The starting design was a 125-residue nanobody modelled against large ribosomal subunit protein bL21 from Saprospira. It lay across a patch of strands and loops, making contact through CDR2 and CDR3.

Target sequence: MYAIVEIKGQQFKVSEGQEIFVHRLDAKEGDQVTFDKVLLLAKDDTYQVGQPTVEAKVNTTVLEHLKGDKVIVFKKKRRKGYRKKNGHRQSFTKIKIDSIA

Starting nanobody: QVQLQESGGGLVQAGGSLRLSCAASGRIDSNYAIGWFRQAPGKEREFVATIRWSTGITYYTDSVKGRFTISRDNAKNTVYLQMNSLKPDDTAVYYCAARDREGILYTRPEVYDYWGQGTQVTVSS

Predicted structure:
């Protein structure tokens, strides 16, 4: 059994017991967070496709918060030769999929 | 903007039942999650239950599963908390709260945007 869930604008294929990384959640390590924007639920040989969502939920536990690798952003002006570098790191939250109901 | 008003609190003996109501005024759209929190004397406010307004999907803290039921009435703009098999440990001020962001049902009170004034529930032994 798996579900397609939308979390912070991204879609994830998830199953129970899986650990995934999502964009930073407004939660603390150990918090339980439930996602209810489930787009598809697949069980055995059957599928429920949302219109726009399926009546299902994905229960998770927040494991940790972390930052990804730095992303260097180049700005190129209309005039030649100008560049500006900025360091930027995406914030992520690691979550465990506890159950899909 | 939404305004929340709780009612239905009171004194009840252990094993008894109460139904709390949270009347919402103002616009409620499909993004709202509406839930119940409680605060016992000397303790932090804790999560009880939440419901997604649009779908009716619910989530409960473990200590109330099987005893409490959260529900909604779209026509009355009201969320209910039916509390059965009450225990002295359920004694607290119960707060209704709302958050207007879709897709995530948080359990931390700090992320909820709108709050009622609270209603006292006292369970005697």
């Amino acid at each position: 059994m798996y579900a397609i869930v939308e979390i912070k604008g991204q879609q994830f294929k998830v199953s129970e017991g899986q650990e995934i990384f999502v964009h930073r959640l407004d939660a603390k390590e150990g918090d339980q967070v439930t996602f209810d924007k489930v787009l598809l639920l697949a069980k055995d040989d059957t599928y429920q496709v949302g219109q726009p969502t399926v009546e299902a939920k994905v229960n998770t536990t927040v494991l940790e918060h972390l930052k990804g690798d730095k992303v260097i952003v180049f700005k190129k002006k209309r005039r030649k030769g100008y560049r500006k570098k900025n360091g930027h790191r995406q914030s992520f939250t690691k979550i465990k999929i506890d159950s899909i109901a | 903007q939404v305004q929340l008003q709780e009612s239905g609190g009171g004194l009840v003996q252990a094993g008894g039942s109460l139904r709390l109501s949270c009347a919402a005024s103002g616009r409620i759209d499909s993004n709202y999650a509406i839930g119940w929190f409680r605060q016992a004397p000397g303790k932090e406010r804790e999560f009880v239950a939440t419901i997604r307004w649009s779908t009716g999907i619910t989530y409960y803290t473990d200590s109330v599963k099987g005893r409490f039921t959260i529900s909604r009435d779209n026509a009355k703009n009201t969320v209910y908390l039916q509390m059965n098999s009450l225990k002295p440990d359920d004694t607290a001020v119960y707060y209704c709260a709302a958050r207007d962001r879709e897709g995530i049902l948080y359990t931390r009170p700090e992320v909820y945007d709108y709050w009622g004034q609270g209603t006292q529930v006292t369970v005697s032994s």

With residues numbered sequentially along each chain, CDR3 paired its backbone with target Thr34 and Asp36, while CDR2 lay against target Gln32, Asp36, Glu55, Lys57 and Asn59. All structures and binding changes described here were computed, not measured.

## Variant 1: Ile57Ala

Ile57Ala, in CDR2, reduced predicted binding and was not kept. The isoleucine had rested against target Asp36, Glu55 and Lys57, and the variant had no reliable pose. A lone methyl group probably covered too little of this surface.

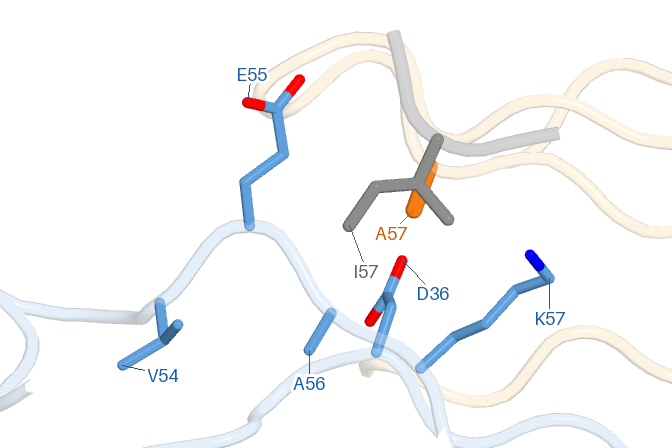
Ile57Ala near target Asp36, Glu55 and Lys57, with the old side chain gray, the new one orange and target residues blue. In every panel, a dashed line is a polar contact in that particular model; the text follows the consensus of the predictions, so the two can differ.

## Variant 2: Gly103Leu

Gly103Leu, in CDR3, was computed to be unfavorable. The glycine had formed a backbone hydrogen bond with target Asp36; with leucine, the complex could not be modelled with confidence. Such a close approach may leave little room for a side chain.

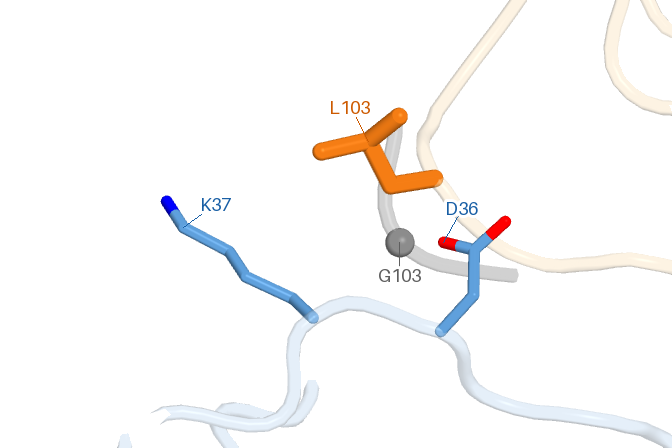
Gly103Leu beside target Asp36 and Lys37.

## Variant 3: Ile57Gln and Val111Leu

Combining Ile57Gln in CDR2 with Val111Leu in CDR3 gave a variant that ranked lower. Glutamine made the contact with target Asp36, Glu55 and Lys57 polar, while leucine enlarged the side chain touching target Asp26. No dependable pose emerged, and either could have been responsible.

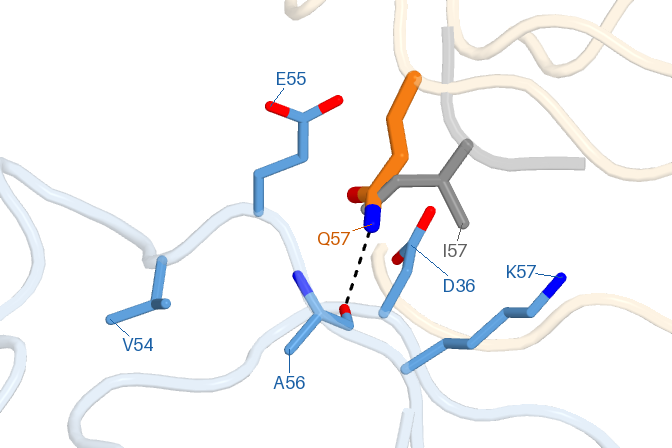
Ile57Gln near target Asp36, Glu55 and Lys57.

## Variant 4: Arg52Glu, Ile57Leu, Tyr59Arg and Ile104Val

With Arg52Glu, Ile57Leu and Tyr59Arg in CDR2 and Ile104Val in CDR3, the nanobody was expected to be a weaker binder. Its placement became uncertain. Arg52 had formed a salt bridge with target Asp36, which glutamate would tend to repel. However, the other substitutions altered side chains facing target Lys57, Gln32 and Phe35, so the cause was not isolated.

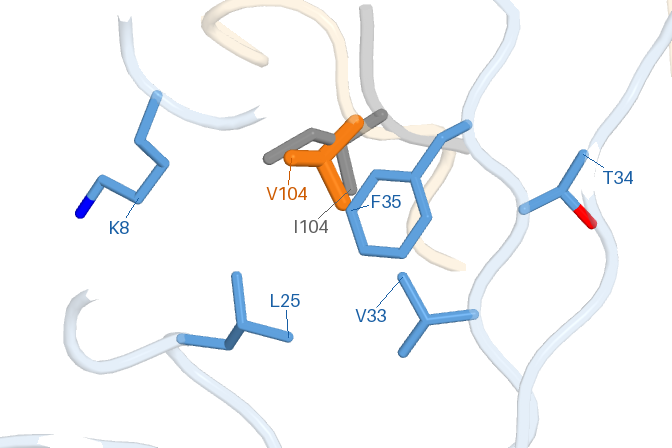
Ile104Val near target Lys8, Leu25 and Phe35.

## Variant 5: Ile104Leu

The CDR3 substitution Ile104Leu was expected to reduce affinity. Isoleucine had sat against target Phe35, and its isomer yielded no convincing pose. Since both are similarly hydrophobic, the position of the branch appeared to matter.

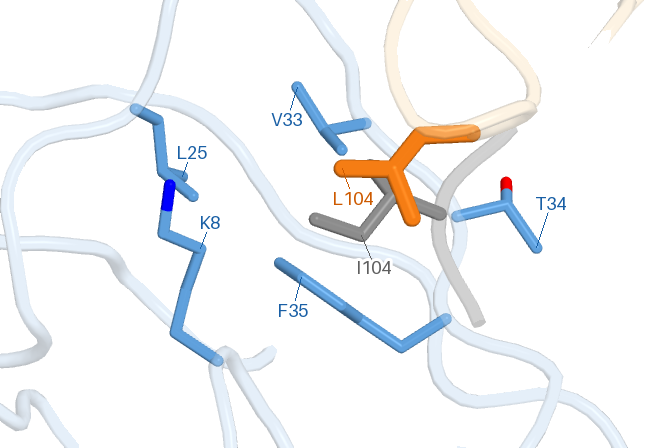
Ile104Leu near target Lys8, Leu25 and Phe35.

## Variant 6: Thr107Asn

Predicted binding was reduced by Thr107Asn in CDR3. The threonine had hydrogen-bonded to the backbone of target Gln32, and the variant found no settled position. Asparagine's amide extends farther than threonine's hydroxyl and may have missed the required geometry.

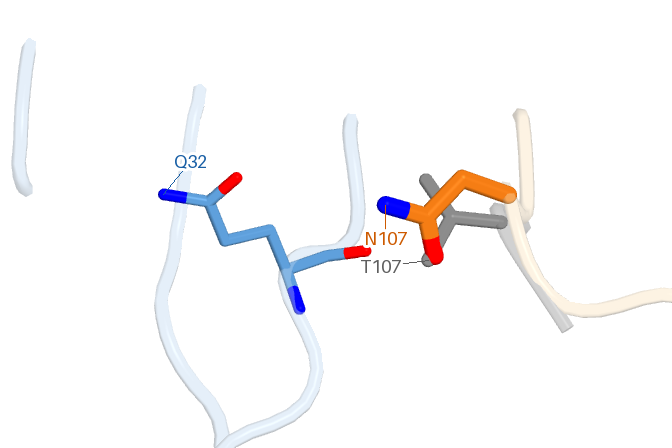
Thr107Asn beside target Gln32.

## Variant 7: Tyr106Asp and Arg108Gly

Tyr106Asp with Arg108Gly, both in CDR3, ranked below the starting design. Tyr106 had contacted target Asp26, Ala27 and Val33 and hydrogen-bonded to the Asp26 backbone, while Arg108 had formed a salt bridge with target Asp31. Removing both large side chains and placing an acid near target Asp26 plausibly explained the absence of a reliable pose.

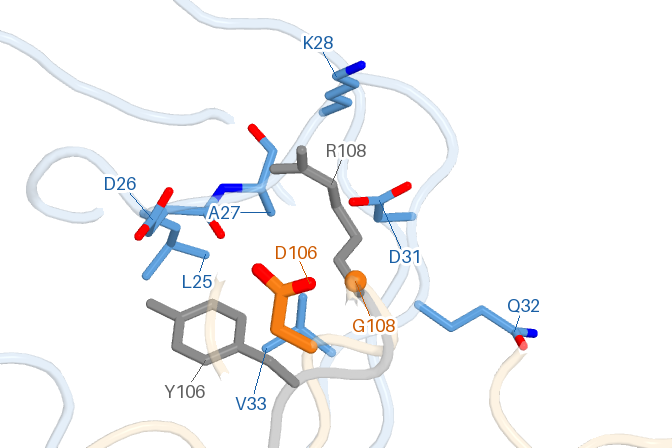
Tyr106Asp and Arg108Gly, laid onto the earlier design's pose, near target Asp26, Ala27, Lys28, Asp31 and Val33.

## Variant 8: Thr58Asp and Arg108Asn

Thr58Asp in CDR2 with Arg108Asn in CDR3 improved predicted binding, and this variant became the running best. Asp58 kept the backbone hydrogen bond to target Lys57 and added a salt bridge to it. Arg108 had paired with target Asp31 but also lain near the like-charged target Lys28. Asn108 only grazed this area, and binder Glu110 gained a salt bridge to that lysine. Better charge matching was a likely explanation, although the substitutions were not separated.

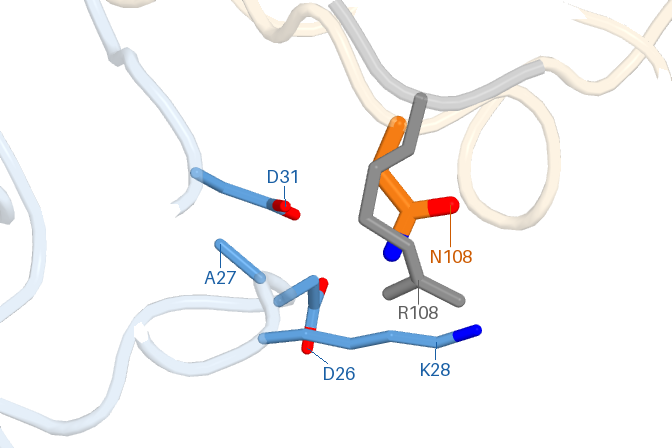
Arg108Asn near target Asp26, Ala27, Lys28 and Asp31.

## Variant 9: Arg52Leu, Ile57Lys and Gly103Arg

Arg52Leu and Ile57Lys in CDR2, together with Gly103Arg in CDR3, were computed to be strongly unfavorable. They removed the arginine's salt bridge to target Asp36, put a positive charge near target Lys57, and added bulk where glycine now only brushed target Asp36. Any of these might have cost the variant its well-defined pose.

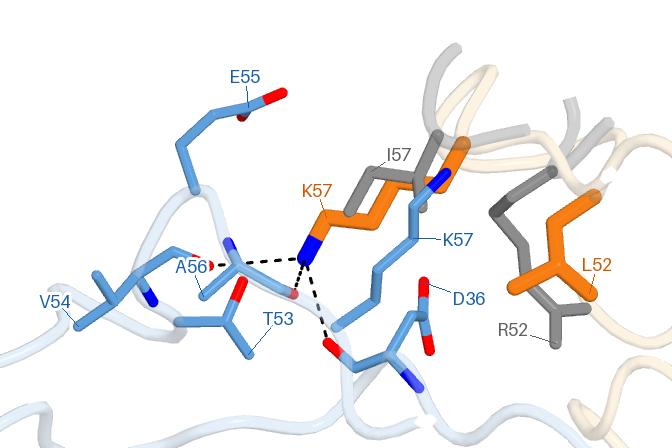
Ile57Lys and Arg52Leu near target Asp36, Glu55 and Lys57.

## Variant 10: Gly103Gln and Ile104Leu

The CDR3 pair Gly103Gln and Ile104Leu ranked far below the running best. Gly103 had lain beside target Asp36, and Ile104 against target Lys8 and Phe35. No trustworthy pose remained, consistent with the earlier single substitutions at these positions.

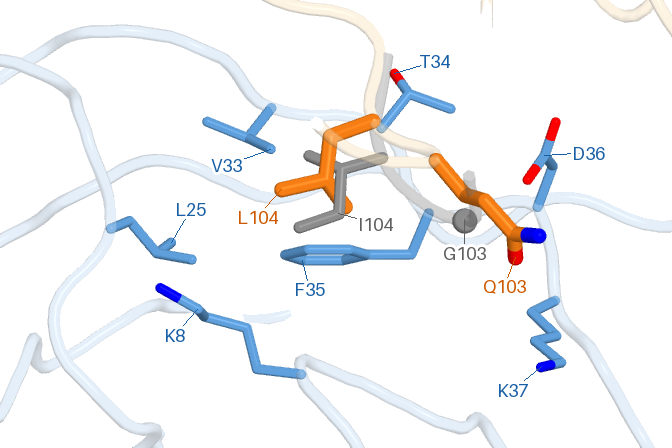
Ile104Leu and Gly103Gln near target Lys8, Phe35, Asp36 and Lys37.

## Variant 11: Ile57Thr, Tyr59Arg and Ile104Asn

Ile57Thr and Tyr59Arg in CDR2, with Ile104Asn in CDR3, were expected to enhance affinity, giving a new running best. Thr57, branched like isoleucine, stayed against target Asp36 and Lys57 and added a hydrogen bond to the aspartate. Arg59 hydrogen-bonded to target Thr34 as well as Gln32, but gave up tyrosine's packing against target Thr34 and Asn59.

Asn104 retained contact with target Phe35 but not Lys8, and binder Tyr106 lost its hold on target Asp26. Binder Thr107 switched to backbone pairing with target Gln32. The new hydrogen bonds may have outweighed the losses.

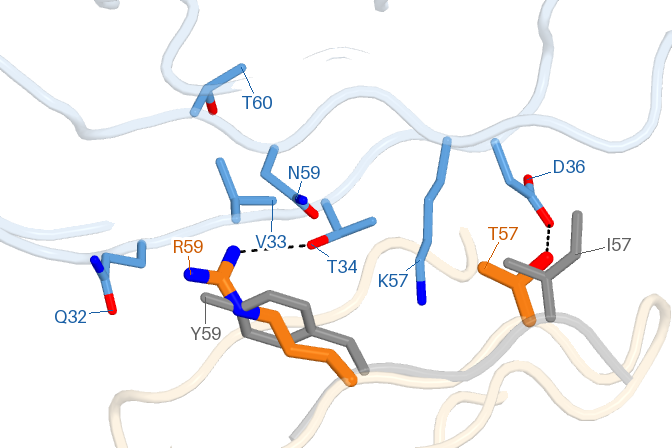
Tyr59Arg and Ile57Thr near target Gln32, Thr34, Asp36, Lys57 and Asn59.

## Variant 12: Thr57Ile, Arg59Tyr and Arg99Asn

A much weaker binder was expected from Thr57Ile and Arg59Tyr in CDR2 with Arg99Asn in CDR3. The replaced residues had supplied hydrogen bonds to target Asp36, Gln32 and Thr34 and, from Arg99, a salt bridge to target Asp26. No confident placement was found. Ile57 and Tyr59 had been accommodated earlier, so losing Arg99, or pairing them with Asn104, may have been the difficulty.

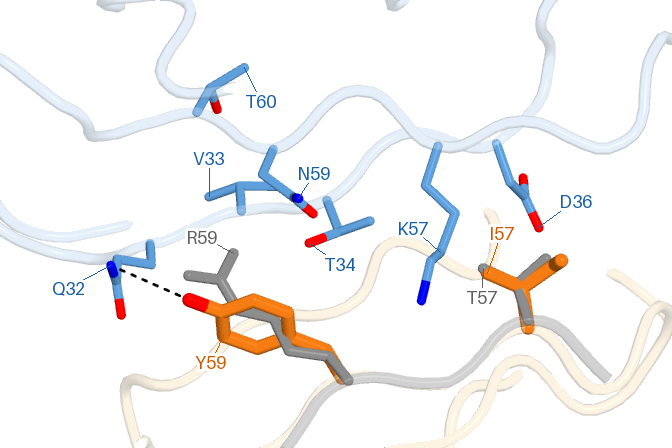
Arg59Tyr and Thr57Ile near target Gln32, Thr34, Asp36, Lys57 and Asn59.

## Variant 13: Asn104Ile

Asn104Ile, in CDR3, greatly improved predicted binding and was carried forward. Both residues contacted target Phe35, but a hydrocarbon side chain presumably suited the aromatic ring better than an amide. Binder Tyr106 also regained its packing and hydrogen bond at target Asp26, and binder Arg59 gained a hydrogen bond to target Asn59. Variant 11 had therefore probably advanced despite its asparagine.

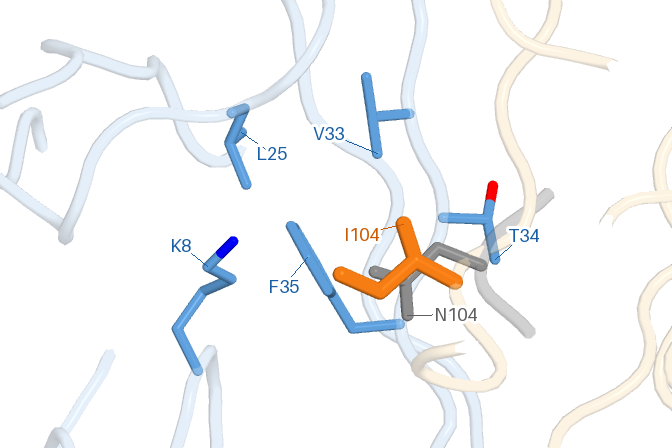
Asn104Ile near target Lys8, Leu25 and Phe35.

## Variant 14: Thr57Ile, Arg59Tyr, Arg101Glu and Leu105Met

Thr57Ile and Arg59Tyr in CDR2, with Arg101Glu and Leu105Met in CDR3, ranked higher and became the running best. Arg101 had scarcely reached target Asp26, whereas Glu101 formed a salt bridge with target Lys8. Binder Glu102 moved from that lysine to target Lys37, and binder Gly103 regained its backbone bond with target Asp36. Met105 preserved leucine's backbone pairing and packing with target Thr34.

Ile57 lost threonine's hydrogen bond but added contact with target Glu55, and Tyr59 hydrogen-bonded only to target Gln32. This design differed from variant 8 solely by Glu101 and Met105, so that pair was jointly favorable, perhaps because target Lys8 and Lys37 each now had an acidic partner.

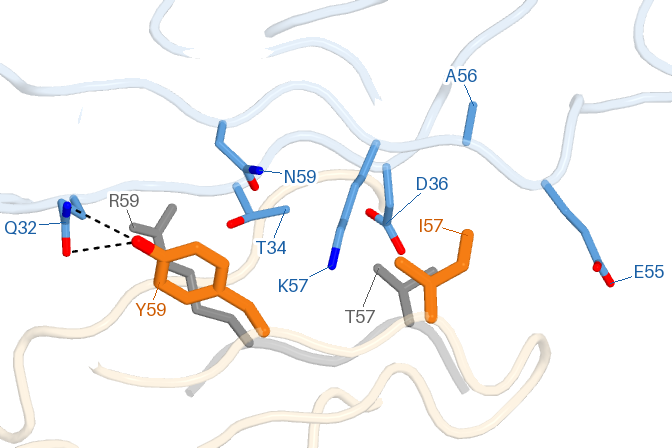
Arg59Tyr and Thr57Ile near target Gln32, Asp36, Glu55, Lys57 and Asn59.

## Variant 15: Tyr106Met

Tyr106Met, in CDR3, was computed to be unfavorable and was set aside. Tyrosine had spanned target Leu25, Asp26, Ala27 and Val33 and hydrogen-bonded to the Asp26 backbone. Methionine touched only target Val33, and the salt bridge from binder Glu101 to target Lys8 disappeared. The site appeared to favor a broad ring with a polar tip.

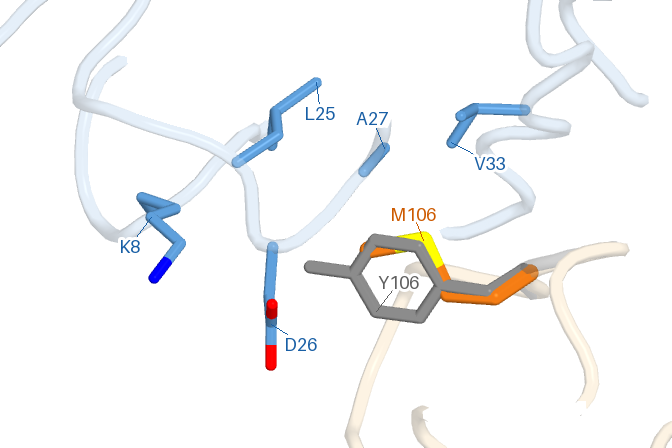
Tyr106Met near target Leu25, Asp26, Ala27 and Val33.

## Variant 16: Glu101Arg, Met105Leu and Asn108Arg

The CDR3 substitutions Glu101Arg, Met105Leu and Asn108Arg were expected to reduce affinity sharply. Arg101 made no stable contact in place of the salt bridge to target Lys8. Leu105 kept the interactions with target Thr34 and also touched Asp36. Arg108 recovered its salt bridge to target Asp31 but again approached target Lys28, which lost its pairing with binder Glu110. Poorer charge matching seemed the likeliest cause, though no substitution was isolated.

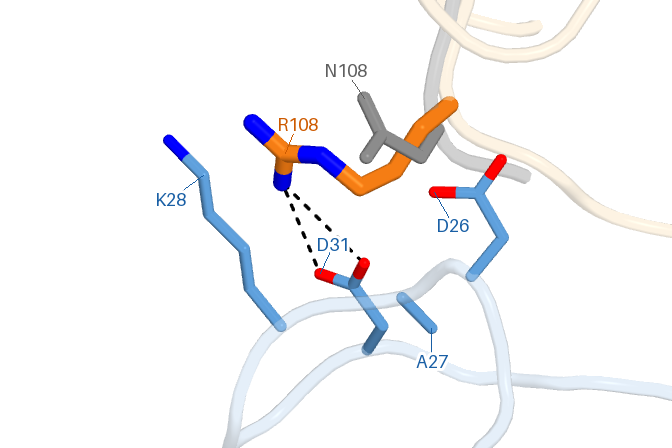
Asn108Arg near target Asp26, Ala27, Lys28 and Asp31.

## The final design

Variant 14 was the best overall. It carried Thr58Asp, Arg101Glu, Leu105Met and Arg108Asn, had a confidently predicted interface, and ranked far above the starting design.

Final nanobody: QVQLQESGGGLVQAGGSLRLSCAASGRIDSNYAIGWFRQAPGKEREFVATIRWSTGIDYYTDSVKGRFTISRDNAKNTVYLQMNSLKPDDTAVYYCAARDEEGIMYTNPEVYDYWGQGTQVTVSS

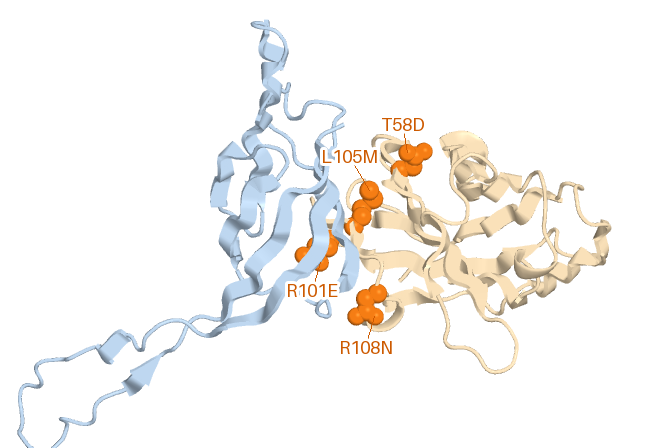
The final complex, with the target pale blue, the binder pale orange and side chains that differ from the start as orange spheres.

The predictions favored a CDR3 whose backbone paired with target Thr34 and Asp36 through binder positions 105 and 103. Single substitutions supported glycine at 103, isoleucine at 104 against target Phe35, tyrosine at 106 across target Leu25 to Ala27 and Val33, and threonine at 107 beside target Gln32. In CDR2, the higher-ranking designs kept Arg52 opposite target Asp36, a β-branched residue at 57, and tyrosine or arginine at 59 to hydrogen-bond with target Gln32.

Around this core, the predictions favored acidic partners for the target's lysines, although the evidence came from combined substitutions: binder Asp58 for Lys57, Glu101 for Lys8, Glu102 for Lys37 and Glu110 for Lys28. They argued against bulk at binder position 103, leucine or asparagine at 104, alanine at 57, loss of the ring at 106 and, less directly, arginine at 101 and 108.